User: What chemical problem does this site on a Flavobacteriaceae STAS domain-containing protein pose for an 80-residue minibinder?
Target: MKKEVVFDNMEFGLDHNFIQCKFVGKLDKRFLLLEMEDILIEVIPTLSEINYKPIIFDLTQISKLDAFRVFKILSRNSNIKSLVLSKSFLVKSFDLKLLFDLCSFKCGAVVPNKVFTSYNQSVKFCSKDYEQFNACY
Starting binder: MKKIDFSNLTIEELFDLLSDLNEKQFDNFLAEMKIEFEELKGEEEIDEDTDDDVKEEILQEFWDKIFDKKLKKFLELIIK

Co-folded model of the target and the binder:
């Protein structure tokens, strides 16, 4: 996985068809509330260039609680919605996937949020989503 | 947040409460939620191949039978 942009708590990679954003370390309130969104708003358009791309938020390297905090903020964020083709969340266990799927169901997410426990499944989804979008335009 | 009405907890309040737990409390909540889901559905899981309509039916049933009634009470006990 080729790293394009690196911050203290976020690592961005670009595949031909999608953006990967990996969270690392311990995420404090200052990062979650003041920094994370601004970093995403800056980096996502830079990596997307001329075409909207799907994004995978990789939450597998942080605590389950920090993963939930990130999901809570990003899953309904309208500013991020306008920058990406779709949002996927990669989590490390089924219990997180169940909670995230339930939250997405009950909160009525504005952009479809897909939650995966398998990296390969998340990549397969993003590749299919990107192909379908480009086939129509 | 000591005066929360857990019988009428909104989804936004639930998410705020879960977000404010410490890691041990959050892990305990997840473990209980998984146990209750497995008891409702057995060992079958929602996977990436599950049709969206089927997935929504499973989640609605889980919410109605388990989450809204049992897990809110469990969360109240964790917070005390």
């Amino acid at each position: 996985m080729k790293k394009e942009v690196v911050f203290d708590n976020m690592e961005f990679g670009l595949d031909h068809n999608f953006i990967q954003c990996k969270f690392v370390g311990k995420l404090d309130k200052r990062f979650l509330l003041l920094e994370m969104e601004d970093i995403l708003i800056e980096v996502i358009p830079t990596l997307s260039e001329i075409n909207y791309k799907p994004i995978i938020f990789d939450l597998t390297q942080i605590s389950k609680l920090d993963a939930f905090r990130v999901f809570k903020i990003l899953s309904r964020n309208s500013n991020i919605k306008s920058l990406v083709l779709s949002k996927s969340f990669l989590v490390k266990s089924f219990d997180l996937k169940l909670l995230f799927d339930l939250c997405s169901f009950k909160c009525g997410a504005v952009v479809p949020n897909k939650v995966f426990t398998s990296y390969n499944q998340s990549v397969k989804f993003c590749s299919k989503d990107y192909e379908q979008f480009n086939a129509c335009y | 947040m000591k005066k929360i009405d857990f019988s009428n907890l909104t989804i936004e309040e639930l998410f705020d409460l879960l977000s404010d737990l410490n890691e041990k409390q959050f892990d305990n909540f997840l473990a209980e939620m998984k146990i209750e889901f497995e008891e409702l559905k057995g060992e079958e899981e929602i996977d990436e191949d599950t049709d969206d309509d089927v997935k929504e039916e499973i989640l609605q049933e889980f919410w109605d039978k388990i989450f809204d009634k049992k897990l809110k009470k469990f969360l109240e006990l964790i917070i005390k």

Expert: The site is largely helical and mixes leucines and phenylalanines with charged side chains. A binder has to cover the greasy patches while leaving the charges with water or a partner. All structures and binding effects here come from computation, not measurement.

User: Does L18A+F26R improve recognition of the target?

Expert: No, predicted recognition is far worse than for the starting design, our incumbent. Binder Leu18 touches target Phe68, while binder Phe26 nestles among target Lys64, Leu65, Phe68, Leu96 and Leu99. The variant has no reliable pose. Putting a charge in that oily patch while trimming a neighbor plausibly costs packing, but the swaps cannot be judged separately.

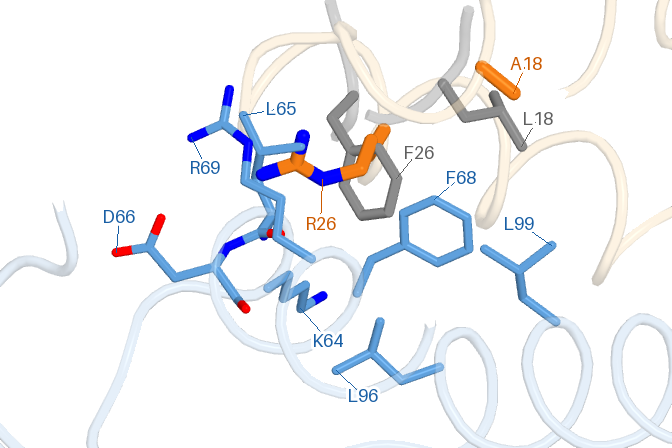
F26R and L18A laid onto the earlier pose near target Leu65, Phe68 and Leu99, with old side chains gray, new ones orange and target residues blue. These views use one predicted model apiece and draw its polar contacts as dashes; the description keeps to bonds found in a majority of the models.

User: With E45I+K55Q, would the binder hold on more firmly?

Expert: No, it is expected to hold about as firmly. Binder loop position 45 has no steady contact either way. Gln55 gives up the lysine's salt bridge to target Asp101 but also escapes the like charge of target Lys97, so the effects may cancel.

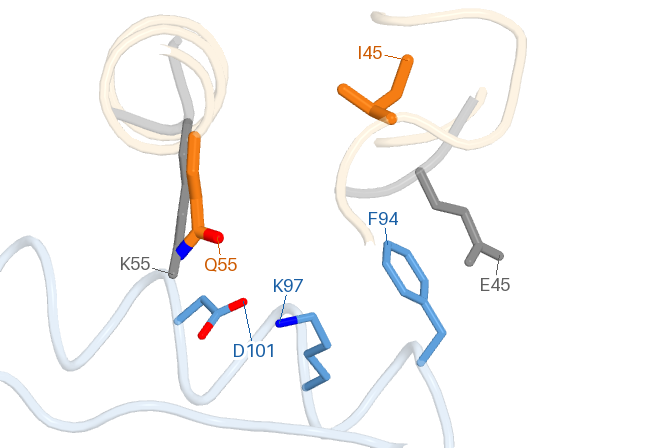
K55Q and E45I, with target Phe94, Lys97 and Asp101.

User: Would M33W+L59I bind more weakly than the incumbent, or more strongly?

Expert: More weakly, by prediction. Binder Ile59 keeps the leucine's partners. Trp33 keeps the methionine's contacts with target Leu98 and Leu99, reaches Leu102 and hydrogen-bonds to the Asp95 backbone. However, binder Phe62 and Phe67 lose that same Leu102, so the bulky ring may be displacing useful neighbors.

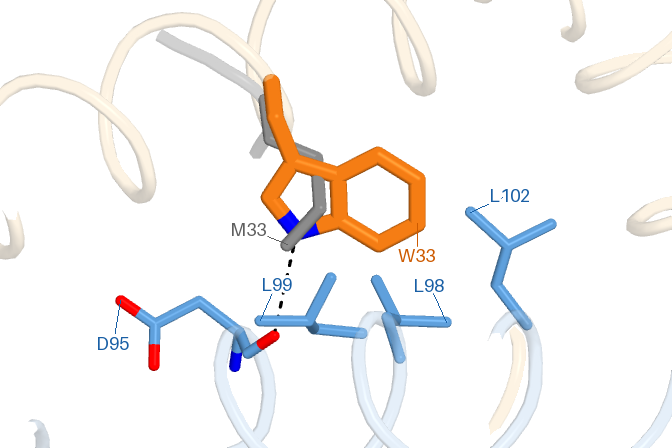
M33W, with target Asp95, Leu98, Leu99 and Leu102.

User: How does N22M+D52L fare?

Expert: It fares far worse in the model. Binder position 22 loses a faint touch on target Leu65. Leu52 trades the aspartate's salt bridge with target Lys114 for packing on Phe94, Leu98 and Asp101. Meanwhile binder Ile11, Phe15 and Ser19 lose contacts, suggesting that the new packing comes with a shift that unsettles the first helix.

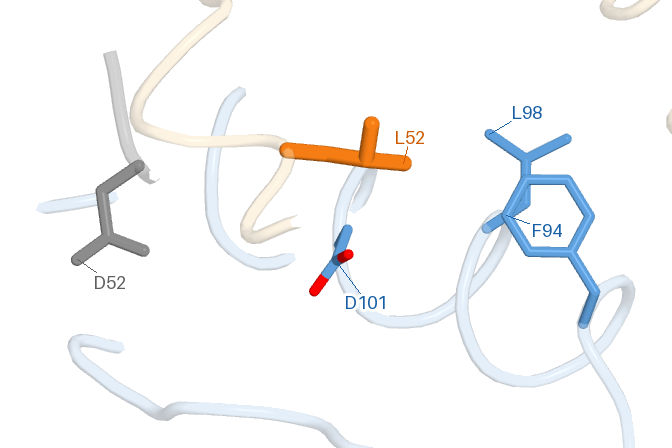
D52L near target Phe94, Leu98 and Asp101, with the old binder laid onto the new pose.

User: After F26M+D52S, does binding go down?

Expert: No, predicted binding stays level. Binder Met26 retains target Lys64, Leu65 and Phe68, though not Leu96 or Leu99, so a flexible hydrophobic chain seems an adequate substitute for the ring. Binder Ser52 drops the salt bridge to target Lys114, which appears dispensable.

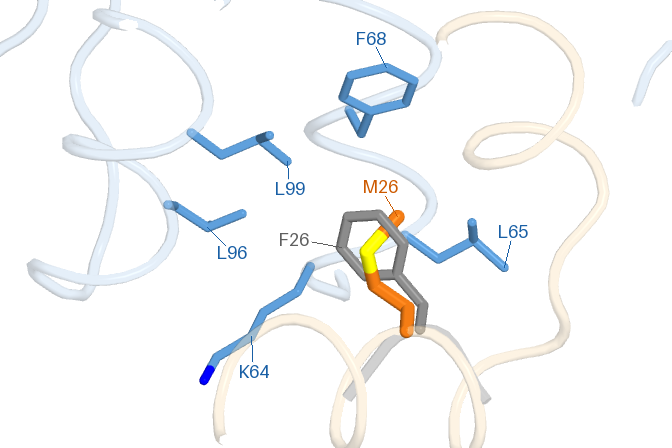
F26M, with target Lys64, Leu65, Phe68, Leu96 and Leu99.

User: What's the binding verdict on E45D+E48K?

Expert: Indifferent, with no real change predicted. Binder position 45 still has no steady partner, and Lys48 loses the glutamate's contacts with target Phe116 and Gln121. This loop probably contributes little.

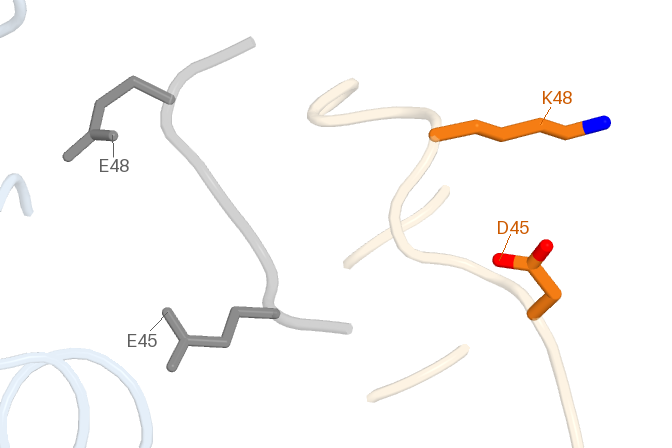
E48K and E45D, with the old binder laid onto the new pose and no target residue close enough to draw.

User: Is the target recognized better with F26N+F62M?

Expert: No, computed recognition falls sharply, and no dependable pose emerges. The binder loses both the ring in the patch around target Phe68 and the ring on target Leu102. Small, polar Asn26 probably suits that patch poorly, unlike methionine, though Met62 may share the blame.

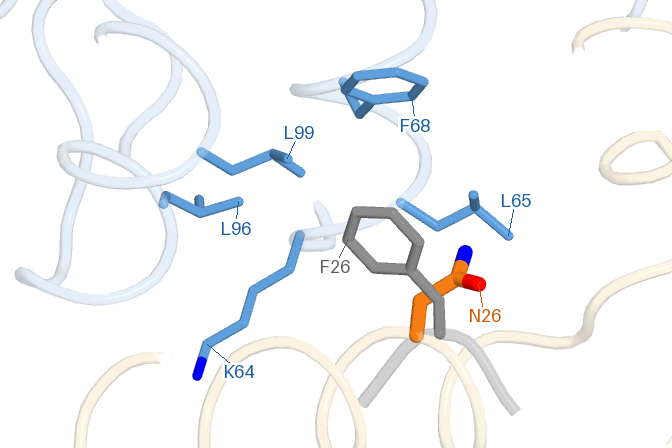
F26N laid onto the earlier pose, with target Leu65, Phe68, Leu96 and Leu99.

User: Would E12K+D16S give a firmer hold?

Expert: No, the modelled hold is about the same. Binder Glu12 and Asp16 form salt bridges with target Arg76 and Lys72, respectively, and the swaps remove both. Such pairs often bring little net gain when water can solvate the charges instead.

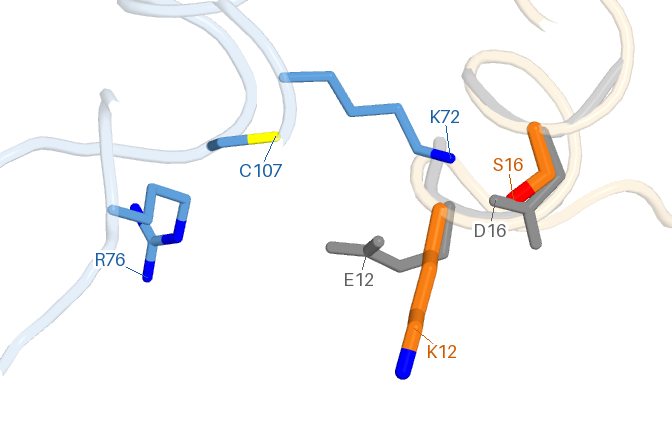
E12K and D16S, with target Lys72, Arg76 and Cys107.

User: Is I11N+L30I weaker than the incumbent, or stronger?

Expert: Stronger, the prediction says, and it becomes the incumbent. Where binder Ile11 packs on target Lys106 and Cys107, Asn11 packs on Lys106 and hydrogen-bonds to its backbone. Binder Ile30 keeps target Lys64, Asp95 and Leu96 but releases Leu99, while binder Phe15 gains Leu99 and Leu102. The hydrogen bond or the repacking could explain the gain; neither swap is tested alone.

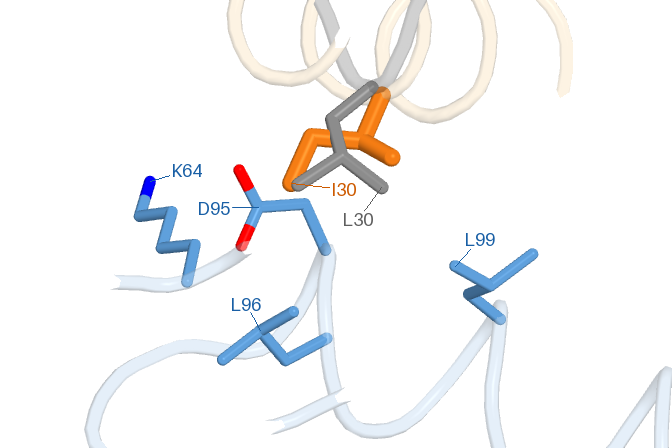
L30I, with target Lys64, Asp95, Leu96 and Leu99.

User: How does D20E+F37E compare with that?

Expert: It is predicted to fare far worse. Binder position 20 only grazes the target either way. Glu37 still lies against target Phe94 and Leu98, but replaces an oily ring with a negative charge near target Asp95, a likely penalty. Binder Phe26 and Ile30 also lose target Leu96.

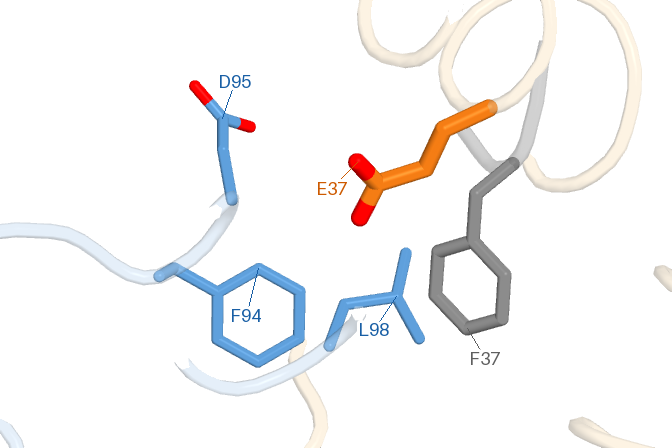
F37E, with target Phe94, Asp95 and Leu98.

User: Does binding drop after E23L+F67L?

Expert: Yes, computed binding drops. Binder Leu23 keeps target Leu65 but loses the glutamate's salt bridge to Lys26 and hydrogen bond to Ser63, along with its unfavorable proximity to Asp66. Binder Leu67 no longer reaches target Leu102 as the phenylalanine does. Either swap could be responsible.

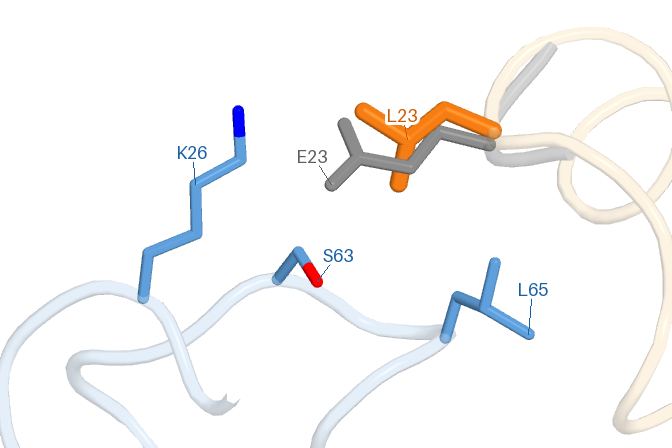
E23L, with target Lys26, Ser63 and Leu65.

User: And the verdict on E23L+E56I?

Expert: Essentially no change in predicted binding. Binder Leu23 again forfeits the polar contacts, and Ile56 rests on target Phe105 just as the glutamate does. Since E23L is tolerated here, F67L looks the likelier cause of the previous loss, unless Ile56 is compensating.

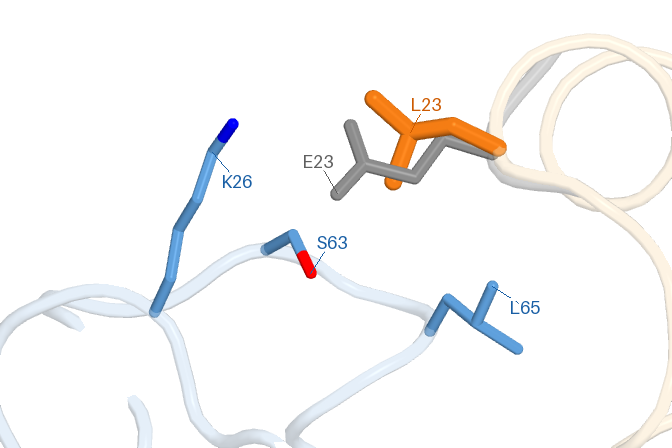
E23L, with target Lys26, Ser63 and Leu65.

User: Does L21S+E56D improve recognition?

Expert: Yes, predicted recognition improves, and this variant becomes the incumbent, keeping I11N+L30I. Binder loop position 21 retains its backbone hydrogen bond to target Arg69, and Asp56 in the third helix stays on target Phe105. Elsewhere, binder Asp16 gains a salt bridge to target Arg76, while binder Met33 loses target Leu98 and Leu99. The binder may settle differently, but the swapped residues' own contacts do not explain the gain.

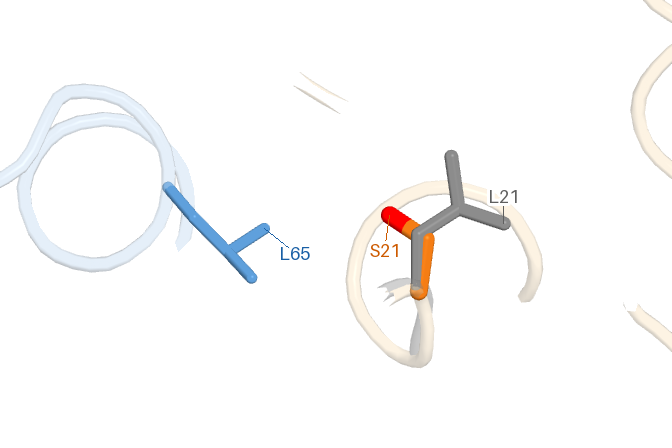
L21S, with target Leu65.

User: Would the binder grip more firmly with F62H+I78V?

Expert: No, far less firmly in the model. Binder Phe62 covers target Leu98 and Leu102, whereas the more polar His62 makes no steady contact, and binder Phe15 loses target Leu99. Binder position 78 has no steady target contact either way, so the lost phenyl ring is the likelier cause, although Val78 could affect the fold.

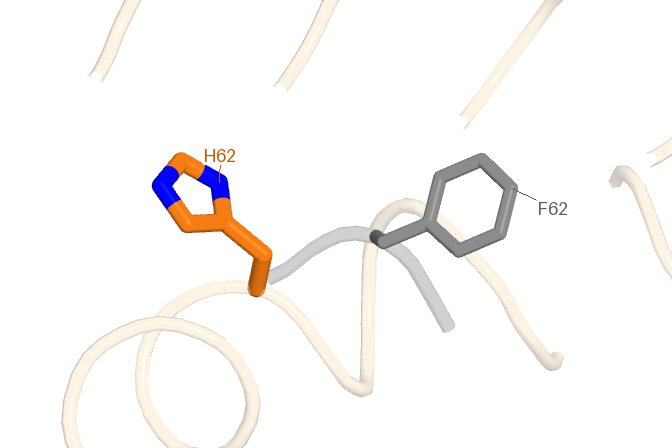
F62H, with the old binder laid onto the new pose and no target residue close enough to draw.

User: Would S19A+F37H bind more weakly or more strongly?

Expert: The expectation is weaker binding. Binder Ala19 preserves the serine's packing on target Phe68 and its backbone hydrogen bond to Arg69. Binder His37 loses target Phe94 and Leu98, which suggests that this patch prefers a less polar ring.

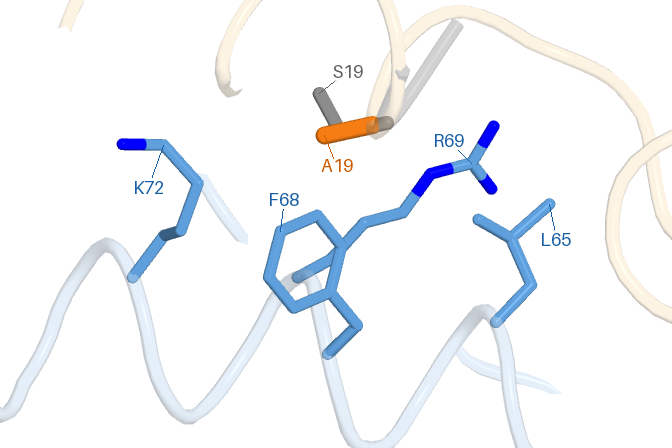
S19A, with target Leu65, Phe68, Arg69 and Lys72.

User: How does F37H+Q60D fare?

Expert: Worse than the incumbent, by prediction. Binder Asp60 turns the glutamine's hydrogen bond with target Lys106 into a salt bridge. His37 does touch target Phe94 and Leu98 here, so contact alone seems insufficient. Every variant with a polar residue at binder position 37 loses ground, pointing to a need for hydrophobic cover, though each carries a second swap.

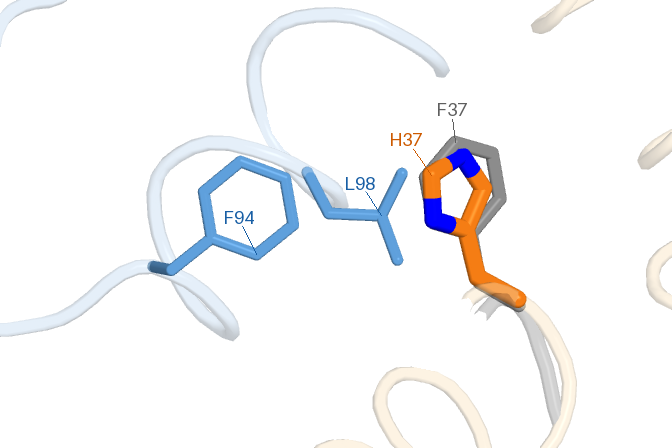
F37H, with target Phe94 and Leu98.

User: Does M33I+K34S lower binding?

Expert: No, modelled binding holds steady. Binder Ile33 only brushes target Leu98, like the incumbent's methionine. Binder Ser34 keeps target Asp95 but loses the lysine's contact with Phe94, apparently a minor one.

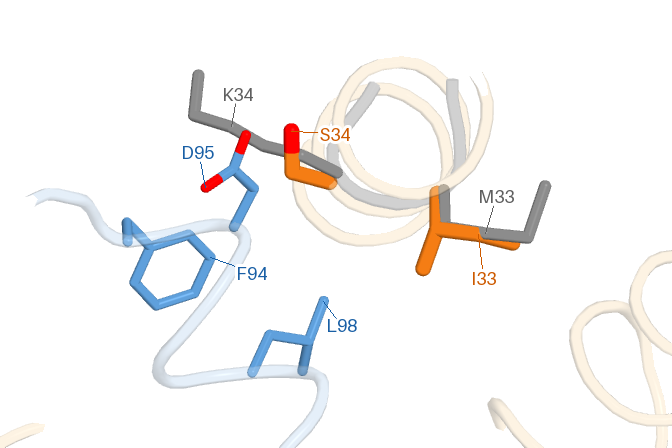
K34S and M33I, with target Phe94, Asp95 and Leu98.

User: What's the verdict on F15E+D27Y?

Expert: Unfavorable, with far weaker predicted binding and no trustworthy pose. Binder Asp27 merely grazes target Lys64, but binder Phe15 sits among target Phe68, Lys72, Leu99, Leu102, Cys103 and Cys107. Burying a carboxylate in that mostly nonpolar hollow is the probable cause, though Tyr27 may contribute.

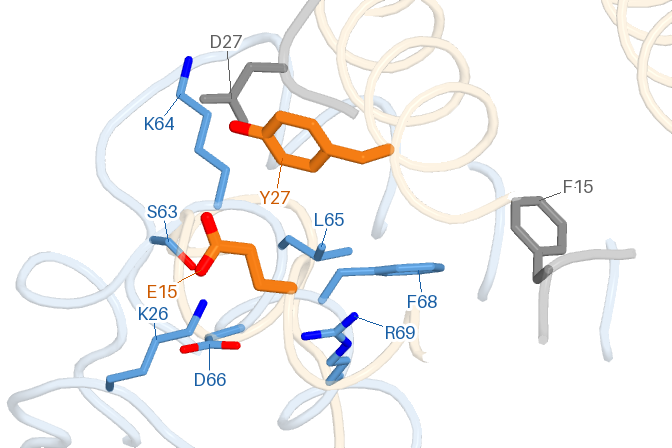
F15E and D27Y laid onto the earlier pose, with target Lys64, Leu65, Phe68 and Arg69.

User: Which design comes out best overall?

Expert: The one carrying I11N+L21S+L30I+E56D, which has a confidently modelled interface and is predicted to bind better than the start.
Final binder: MKKIDFSNLTNEELFDLLSDSNEKQFDNFIAEMKIEFEELKGEEEIDEDTDDDVKDEILQEFWDKIFDKKLKKFLELIIK

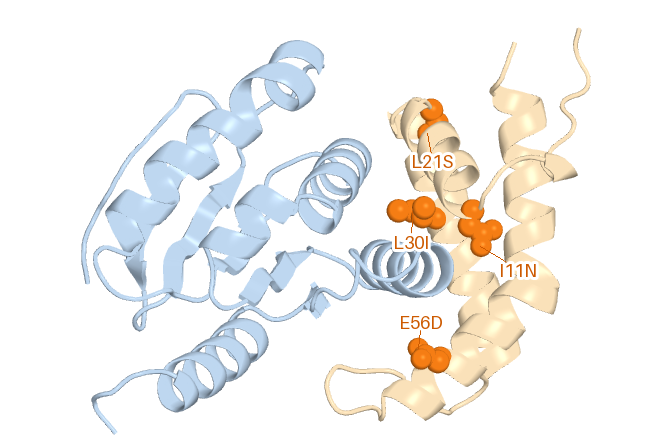
The final complex, with the target pale blue, the binder pale orange and side chains that differ from the start as orange spheres.

User: What does this target want from a binder?

Expert: The predictions favor hydrophobic cover over target Phe68, Phe94, Leu98, Leu99 and Leu102. On the binder, that means phenylalanine at 15, 37, 62 and probably 67, and phenylalanine or methionine at 26. They also favor two pairs: Asn11, bonded to the target Lys106 backbone, with Ile30, and Ser21 with Asp56. Because swaps come in pairs, these individual assignments are inferences.

The salt bridges from binder positions 12, 16, 23, 52 and 55 appear expendable, and loop positions 45 and 48 look tolerant. The predictions argue against charged or polar side chains at the binder's phenylalanine anchors, especially an acid near target Asp95. They also caution against tryptophan at 33 or leucine at 52, where new contacts come with the loss of established ones.